# Mutating a minibinder against a glutaredoxin-like protein

A tryptophan is the landmark of the binding site on this target, a glutaredoxin-like protein from Dothideomycetes. It lies on a helix, next to a strand rich in acidic residues. The binder, a helical protein of 72 residues, faces both elements with its first and third helices.

Target sequence: MFPTLALRNFACRITLFTRSNCKLCSDAKEILSNVWDKRPFEYDEINVMDHSDQKWKNMYEFDTPVIHVDKAKEASQFGTTHEAKKLMHRFKEHEVEKLMDEAMMDSPSSSSTSA

Starting binder sequence: QNEKEKRLKELEEMFKETLEELKKKSGKAKEQAEALIKEFEAAYEKAKGNHSAAQLKLMMFITKIRKIIAAN

Co-folded model of the target and the binder:
Amino acid sequence: MFPTLALRNFACRITLFTRSNCKLCSDAKEILSNVWDKRPFEYDEINVMDHSDQKWKNMYEFDTPVIHVDKAKEASQFGTTHEAKKLMHRFKEHEVEKLMDEAMMDSPSSSSTSA
Amino acid sequence: QNEKEKRLKELEEMFKETLEELKKKSGKAKEQAEALIKEFEAAYEKAKGNHSAAQLKLMMFITKIRKIIAAN
Repeated sequence: MFPTLALRNFACRITLFTRSNCKLCSDAKEILSNVWDKRPFEYDEINVMDHSDQKWKNMYEFDTPVIHVDKAKEASQFGTTHEAKKLMHRFKEHEVEKLMDEAMMDSPSSSSTSA
Repeated sequence: QNEKEKRLKELEEMFKETLEELKKKSGKAKEQAEALIKEFEAAYEKAKGNHSAAQLKLMMFITKIRKIIAAN
């Protein structure tokens, strides 16, 4: 049986923090679209000016676009937090891909001990 | 270009499948999703001249509807 697109598990979730009338935010969306073509991810978008929780506005109002890259399972359980791996302002495809790799690796227990 | 259109078609198919899954849910899930679908239709119409913008809108709305389906 071939897996359908609806059954795809995405490893990462990328949350774009954006605002209206933001040229750099439009550029970031183009970058994210190109990355998705190579490495699909779950995507969510937060408009920092319209969000009911003012913490994102306080944190990112002058820094949009910002992306958070999380493990999809963790983002589904806990949402994204200020501790997430992030890129700000201007970033390129390879930087997004590198951050996705880093998010999936975190701080893995290497082969230091088995117990 | 061709890769962009291919990926957009894949996302459109995912969106259709997601809506079919939603149809199997109860009225509360459908009510929540109706507002999102209305918002999606408006946003997608504005975006469809730009494959990247259309792609991101589909991705975002698929994620939002899947959250509603999972919660119900």

All structures and effects on binding described here are a model's computed estimates, not measurements. Each step mutates the best design so far and is compared with it.

## E17Y/T63H

In the binder's first helix, Glu17 only grazes the target's Leu5, while Thr63, in the third, hydrogen-bonds to the backbone of the target's Tyr43. If E17Y/T63H is introduced, the predicted verdict is impaired binding. The variant cannot be placed on the target with confidence. Either ring might be too bulky, but their effects cannot be separated, and the starting design stays.

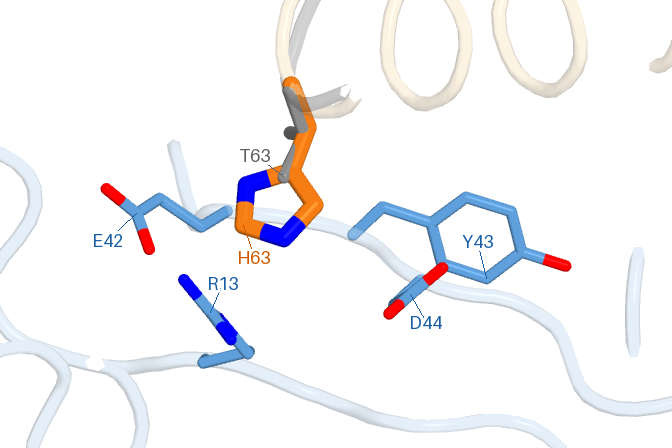
T63H, laid onto the earlier pose near the target's Arg13, Glu42, Tyr43 and Asp44, with the old side chain gray, the new one orange and target residues blue. Only one of the repeated predictions is pictured each time, with dashes for its possible hydrogen bonds; the text goes by what most predictions agree on, which may be fewer bonds.

## K67R

The binder's Lys67, in the third helix, forms a salt bridge with the target's Asp44, close to the like charge of its Arg13. The K67R complex is predicted to be about as tight as the starting one. Arginine keeps both the attraction and the repulsion, which probably explains the tie, although the binder's Met14 gains a contact with the target's Ala6. Lysine is retained.

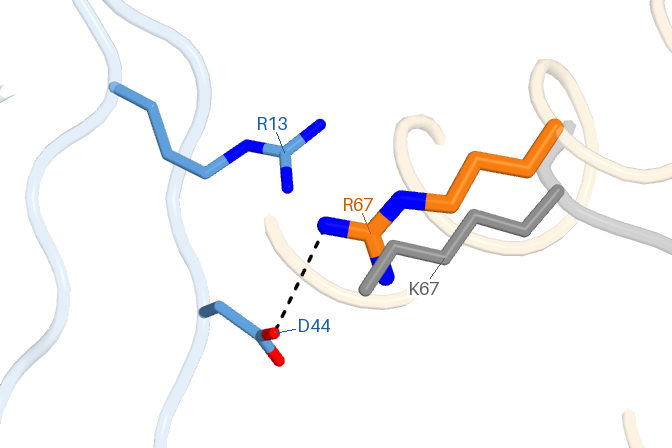
K67R beside the target's Arg13 and Asp44.

## K4H

Lys4, in the binder's first helix, hydrogen-bonds to the target's Ser33 and Asn34 and pairs with its Asp37. The model says that K4H leaves binding roughly unchanged. Yet histidine makes no lasting contact with the target. Lysine's bonds may therefore be worth little, as is common for exposed, flexible side chains that water can satisfy equally well. The mutation is not kept.

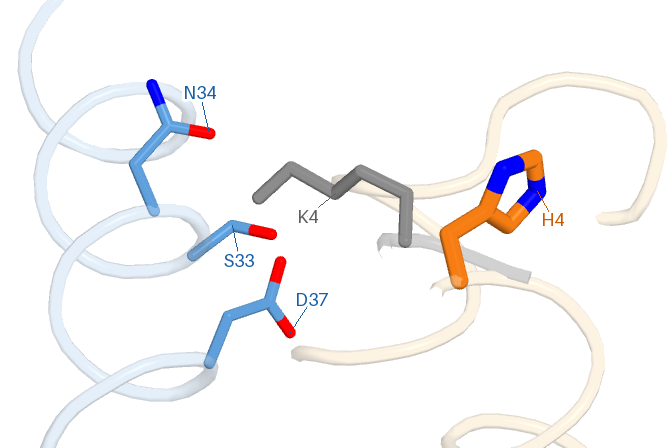
K4H with the target's Ser33, Asn34 and Asp37.

## E3L

Glu3, near the start of the binder's first helix, has no stable partner on the target. The E3L variant's predicted affinity is higher than that of the starting design. Leucine rests against the target's Asp37. Elsewhere, the binder's Thr63 gains contact with the target's Glu42, and its Lys57 loses a salt bridge to Glu45. Replacing a negative charge near an aspartate with a nonpolar side chain plausibly eases repulsion while adding packing. E3L is carried forward.

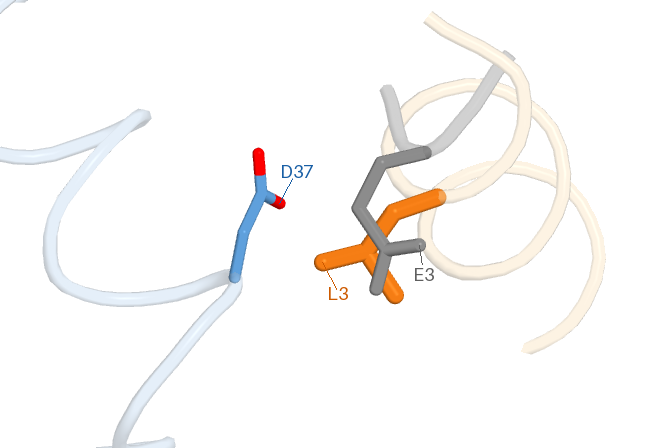
E3L next to the target's Asp37.

## E10K/E21L

Neither Glu10 nor Glu21, both in the binder's first helix, touches the target consistently. With E10K/E21L, binding is expected to suffer. Lys10 reaches the target's Leu5 and Leu21 its Leu7, and the binder's Arg7 gains a salt bridge to Asp37. However, the binder's Lys4 and Ser52 lose hydrogen bonds to the target's Ser33, and Lys4 its pairing with Asp37. This mixed exchange does not clearly explain the decline, and both mutations are dropped.

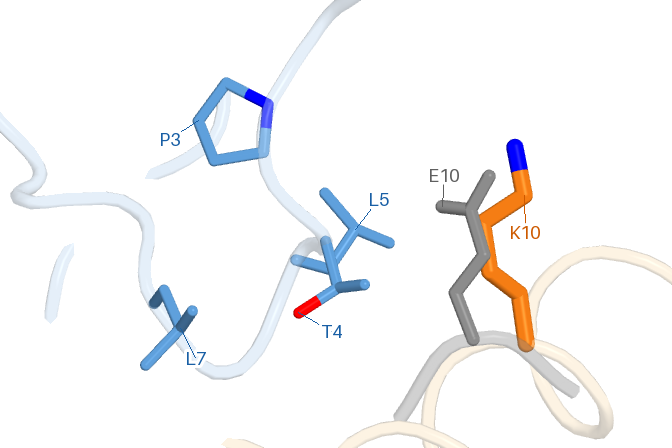
E10K with the target's Pro3, Thr4, Leu5 and Leu7.

## K64Y

Lys64, in the binder's third helix, forms a salt bridge with Asp44 on the target's strand. The K64Y complex is predicted to be far weaker than that of the best design so far. No reliable binding arrangement emerges. Tyrosine removes a positive charge facing the acidic strand and adds a rigid ring, and the lost charge is a likely cause. Lysine stays.

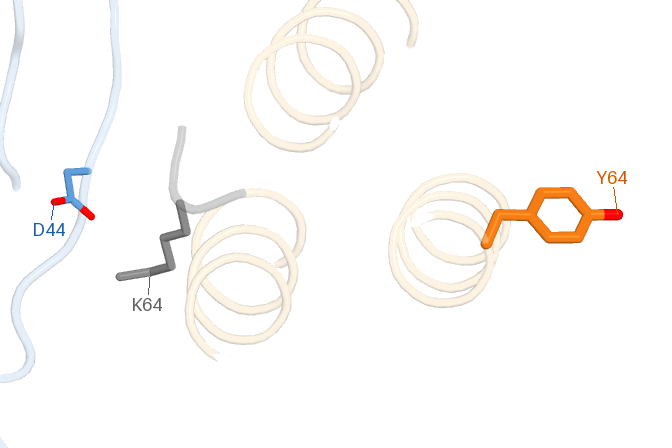
K64Y, laid onto the earlier pose beside the target's Asp44.

## S52T

The binder's Ser52, early in the third helix, hydrogen-bonds to the target's Ser33. According to the model, S52T strengthens the interface. Threonine directs its hydrogen bond to the target's Glu30 and nestles against Lys29, Glu30 and Ser33, although the binder's Thr63 loses touch with Glu42. The added methyl group seems to improve the fit against the target's helix without sacrificing a hydroxyl. S52T joins E3L.

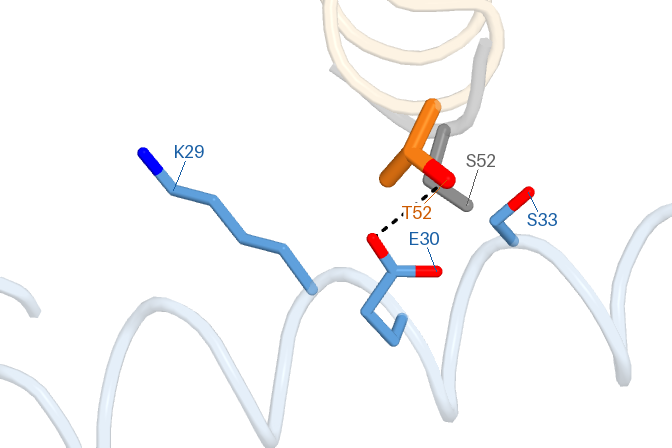
S52T with the target's Lys29, Glu30 and Ser33.

## K28R

Lys28 lies in the binder's second helix and makes no sustained contact with the target. The K28R variant's computed affinity is about the same as that of the best design so far. Arginine finds no partner either, so a swap that preserves charge away from the interface presumably has little to act on. It is not adopted.

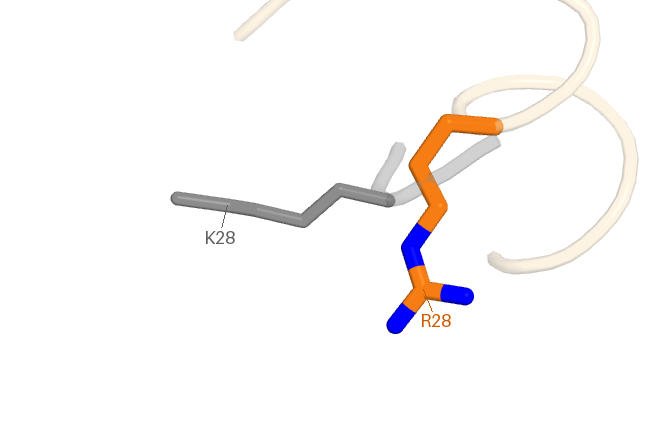
K28R, with no target residue near enough to be drawn.

## Q55E

From the binder's third helix, Gln55 hydrogen-bonds to the target's Asp37 and to both the side chain and backbone of its Ser33. If Q55E is introduced, the prediction is a severe impairment. The model no longer settles on a trustworthy complex. Glutamate has nearly the shape of glutamine, but its side chain cannot donate hydrogen bonds and would bring a negative charge up to Asp37. Chemistry rather than size is thus the probable cause, and glutamine is retained.

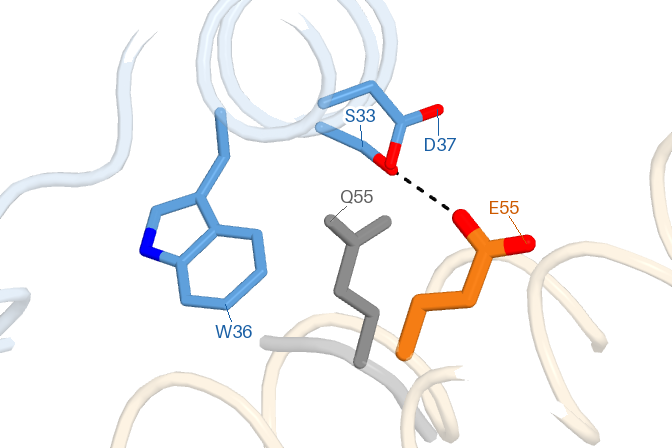
Q55E with the target's Ser33, Trp36 and Asp37.

## R7S

Arg7, in the binder's first helix, lies against the target's Trp36 and Asp37 and hydrogen-bonds to the backbone of the latter. The R7S variant is predicted to bind less tightly than the best design so far. Serine forms a hydrogen bond with Asp37 but loses the packing. Arginine's reach, and perhaps its positive charge, appear to matter here, and it stays.

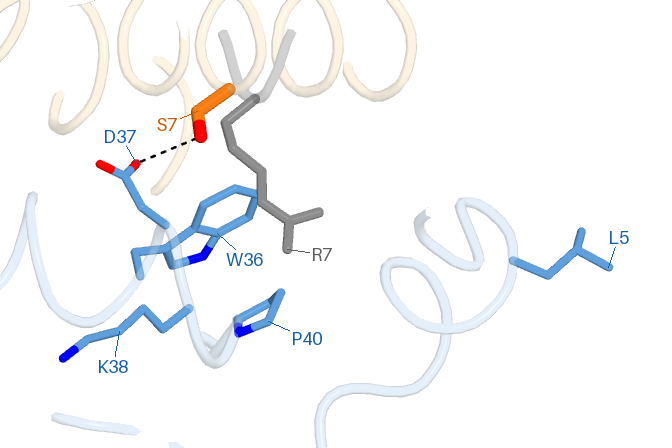
R7S among the target's Trp36, Asp37, Lys38 and Pro40.

## E17A/T52K

The binder's Glu17 now just brushes the target's Ala6, while Thr52 fits against Lys29, Glu30 and Ser33 and hydrogen-bonds to Glu30. The model says that E17A/T52K weakens the interface. Ala17 touches Ala6, Lys52 forms a salt bridge with Glu30, and the binder's Lys4 gains contacts with Ser33 and Asp37. Position 52 keeps Ser33 but loses its packing with Lys29 and Glu30. A flexible lysine may be a poor substitute for the compact threonine, though E17A could also be responsible. Neither is kept.

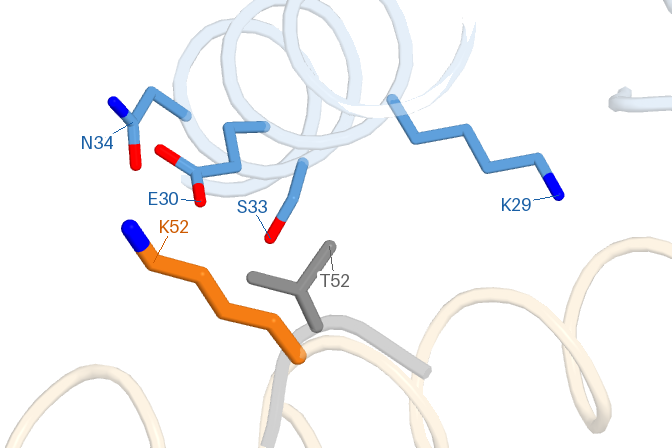
T52K with the target's Lys29, Glu30, Ser33 and Asn34.

## T63N

The binder's Thr63 still hydrogen-bonds to the backbone of the target's Tyr43. Predicted affinity for the T63N variant is essentially level with that of the best design so far. Asparagine bonds to the neighboring Asp44 instead, suggesting that a small polar residue can use either partner on the strand. Threonine remains.

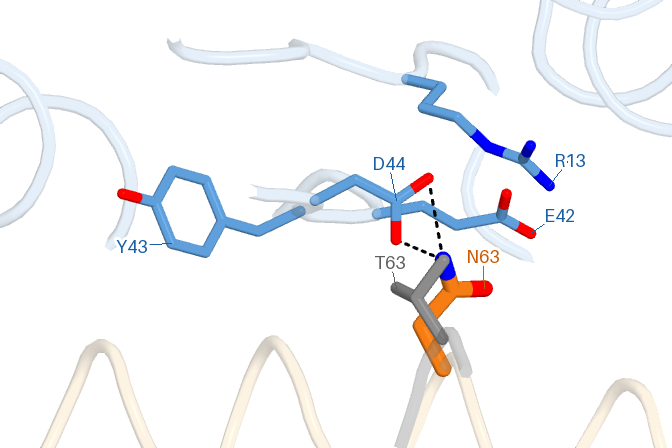
T63N near the target's Arg13, Glu42, Tyr43 and Asp44.

## M14L

Met14, in the binder's first helix, leans on Phe10 in a loop of the target. With M14L, the expected verdict for binding is little change. Leucine preserves that contact and also reaches the target's Leu7. Either hydrophobic side chain seems adequate for this nonpolar patch, and methionine is left in place.

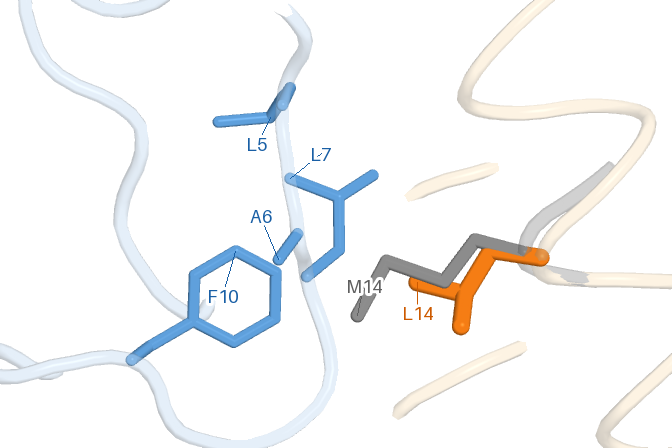
M14L with the target's Leu5, Ala6, Leu7 and Phe10.

## K64L/K67E

The binder's Lys64 and Lys67 both pair with the target's Asp44, with Lys67 also near its Arg13. The K64L/K67E complex is predicted to be much weaker than that of the best design so far. Its geometry cannot be modelled with confidence. Glutamate might suit Arg13, but the pair of mutations strips Asp44 of these partners and sets a like charge beside it. This agrees with K64Y, although neither mutation can be blamed alone. Both lysines stay.

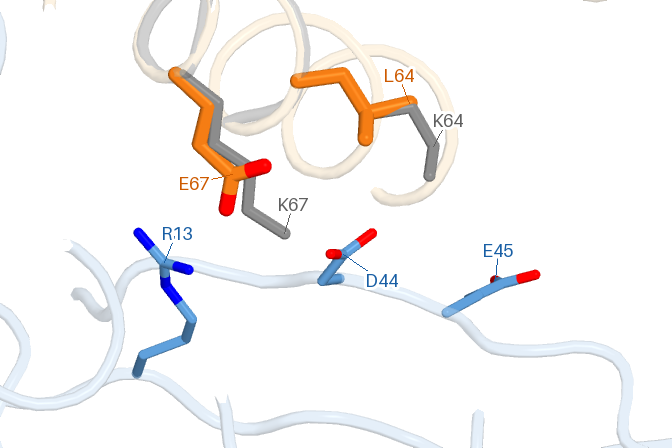
K64L/K67E, laid onto the earlier pose by the target's Arg13, Asp44 and Glu45.

## Q55K/M60N

In the binder's third helix, Gln55 hydrogen-bonds to the target's Ser33 and Asp37, and Met60 lies across its Tyr43 and Glu45. In the model, Q55K/M60N strengthens the interface. Lys55 keeps the bonds to Ser33, forms a salt bridge with Asp37 and lies against Trp36. Asn60 preserves methionine's contacts and adds a hydrogen bond to the backbone of Glu45.

Elsewhere, the binder's Arg7 extends to the target's Lys38 and Pro40, and its Lys57 regains Glu45, while its Lys4 gives up bonds to Asn34 and Asp37. A favorable positive charge at position 55 would fit the result for Q55E, but Asn60 may contribute as much. Both mutations are carried forward.

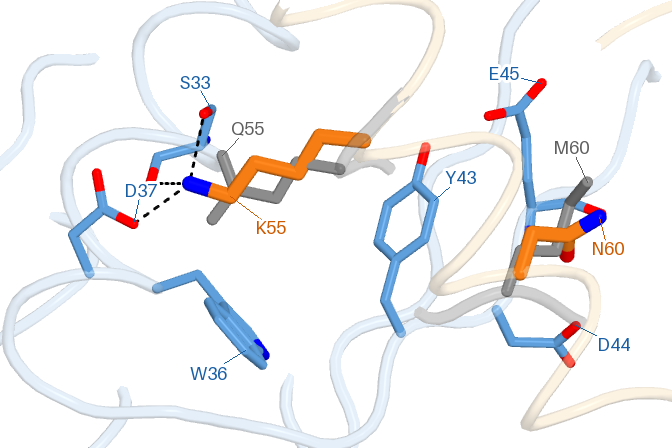
Q55K/M60N with the target's Ser33, Trp36, Asp37, Tyr43, Asp44 and Glu45.

## R7P

The binder's Arg7 now touches the target's Trp36, Asp37 and Pro40 and hydrogen-bonds to the backbones of Asp37 and Lys38. The R7P variant's predicted affinity is far lower than that of the best design so far. Proline still meets Trp36 and Asp37, but the hydrogen bonds vanish and the binder shifts. Its Met14, Thr52 and Lys57 lose contact with the target's Arg8, Lys29 and Glu45, respectively. Like serine, proline lacks arginine's reach and charge, and it probably distorts the helix too. Arginine is retained.

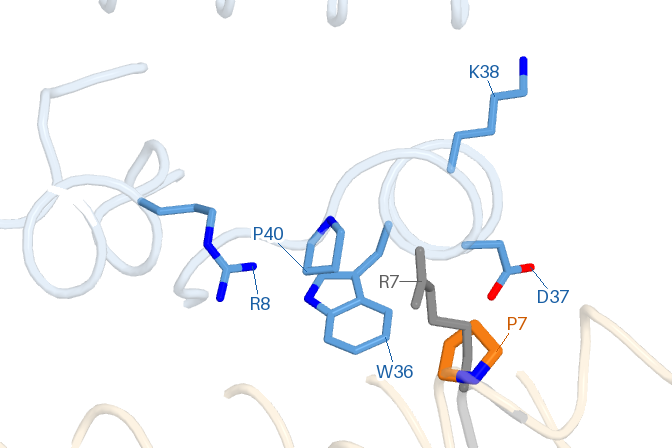
R7P with the target's Arg8, Trp36, Asp37, Lys38 and Pro40.

## The resulting design and what the target favors

The best design overall carries E3L/S52T/Q55K/M60N. It is predicted to bind far better than the starting design, through a confidently modelled interface.

Final binder sequence: QNLKEKRLKELEEMFKETLEELKKKSGKAKEQAEALIKEFEAAYEKAKGNHTAAKLKLMNFITKIRKIIAAN

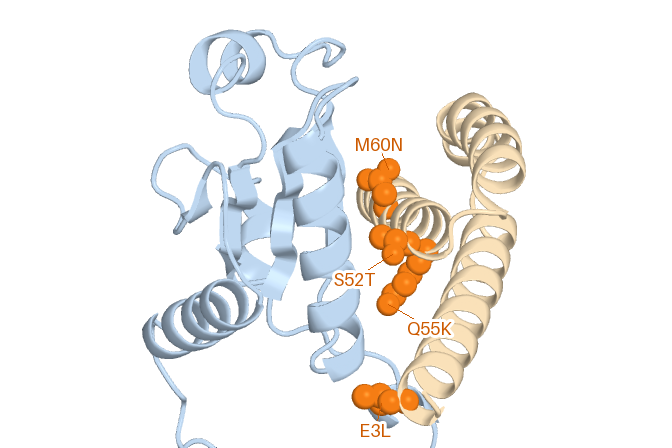
The whole final complex, with the target pale blue, the binder pale orange and side chains that differ from the start as orange spheres.

Along the target's helix, the predictions favor a binder with arginine at position 7, a compact threonine at 52 and a hydrogen-bond donor at 55, where lysine fares well in combination with Asn60. Leucine is preferred to glutamate at 3, beside the target's Asp37. The binder's Leu11, Leu56 and Met59 cover the target's Trp36, Phe41 and Tyr43 between them, although their importance is untested. Methionine or leucine serves at 14.

Along the acidic strand, the predictions favor a positive charge at binder position 64 and accept lysine or arginine at 67, both facing the target's Asp44. Small polar residues suit 63 and, with Lys55, position 60. The substitutions tried at 4 and 28 make little difference.

The predictions argue against acidic side chains facing the target's Asp37, removal of the lysines facing its Asp44, and serine or proline at binder position 7. They also caution against judging a mutation by its new contacts alone, since several variants gain contacts without any predicted gain in binding.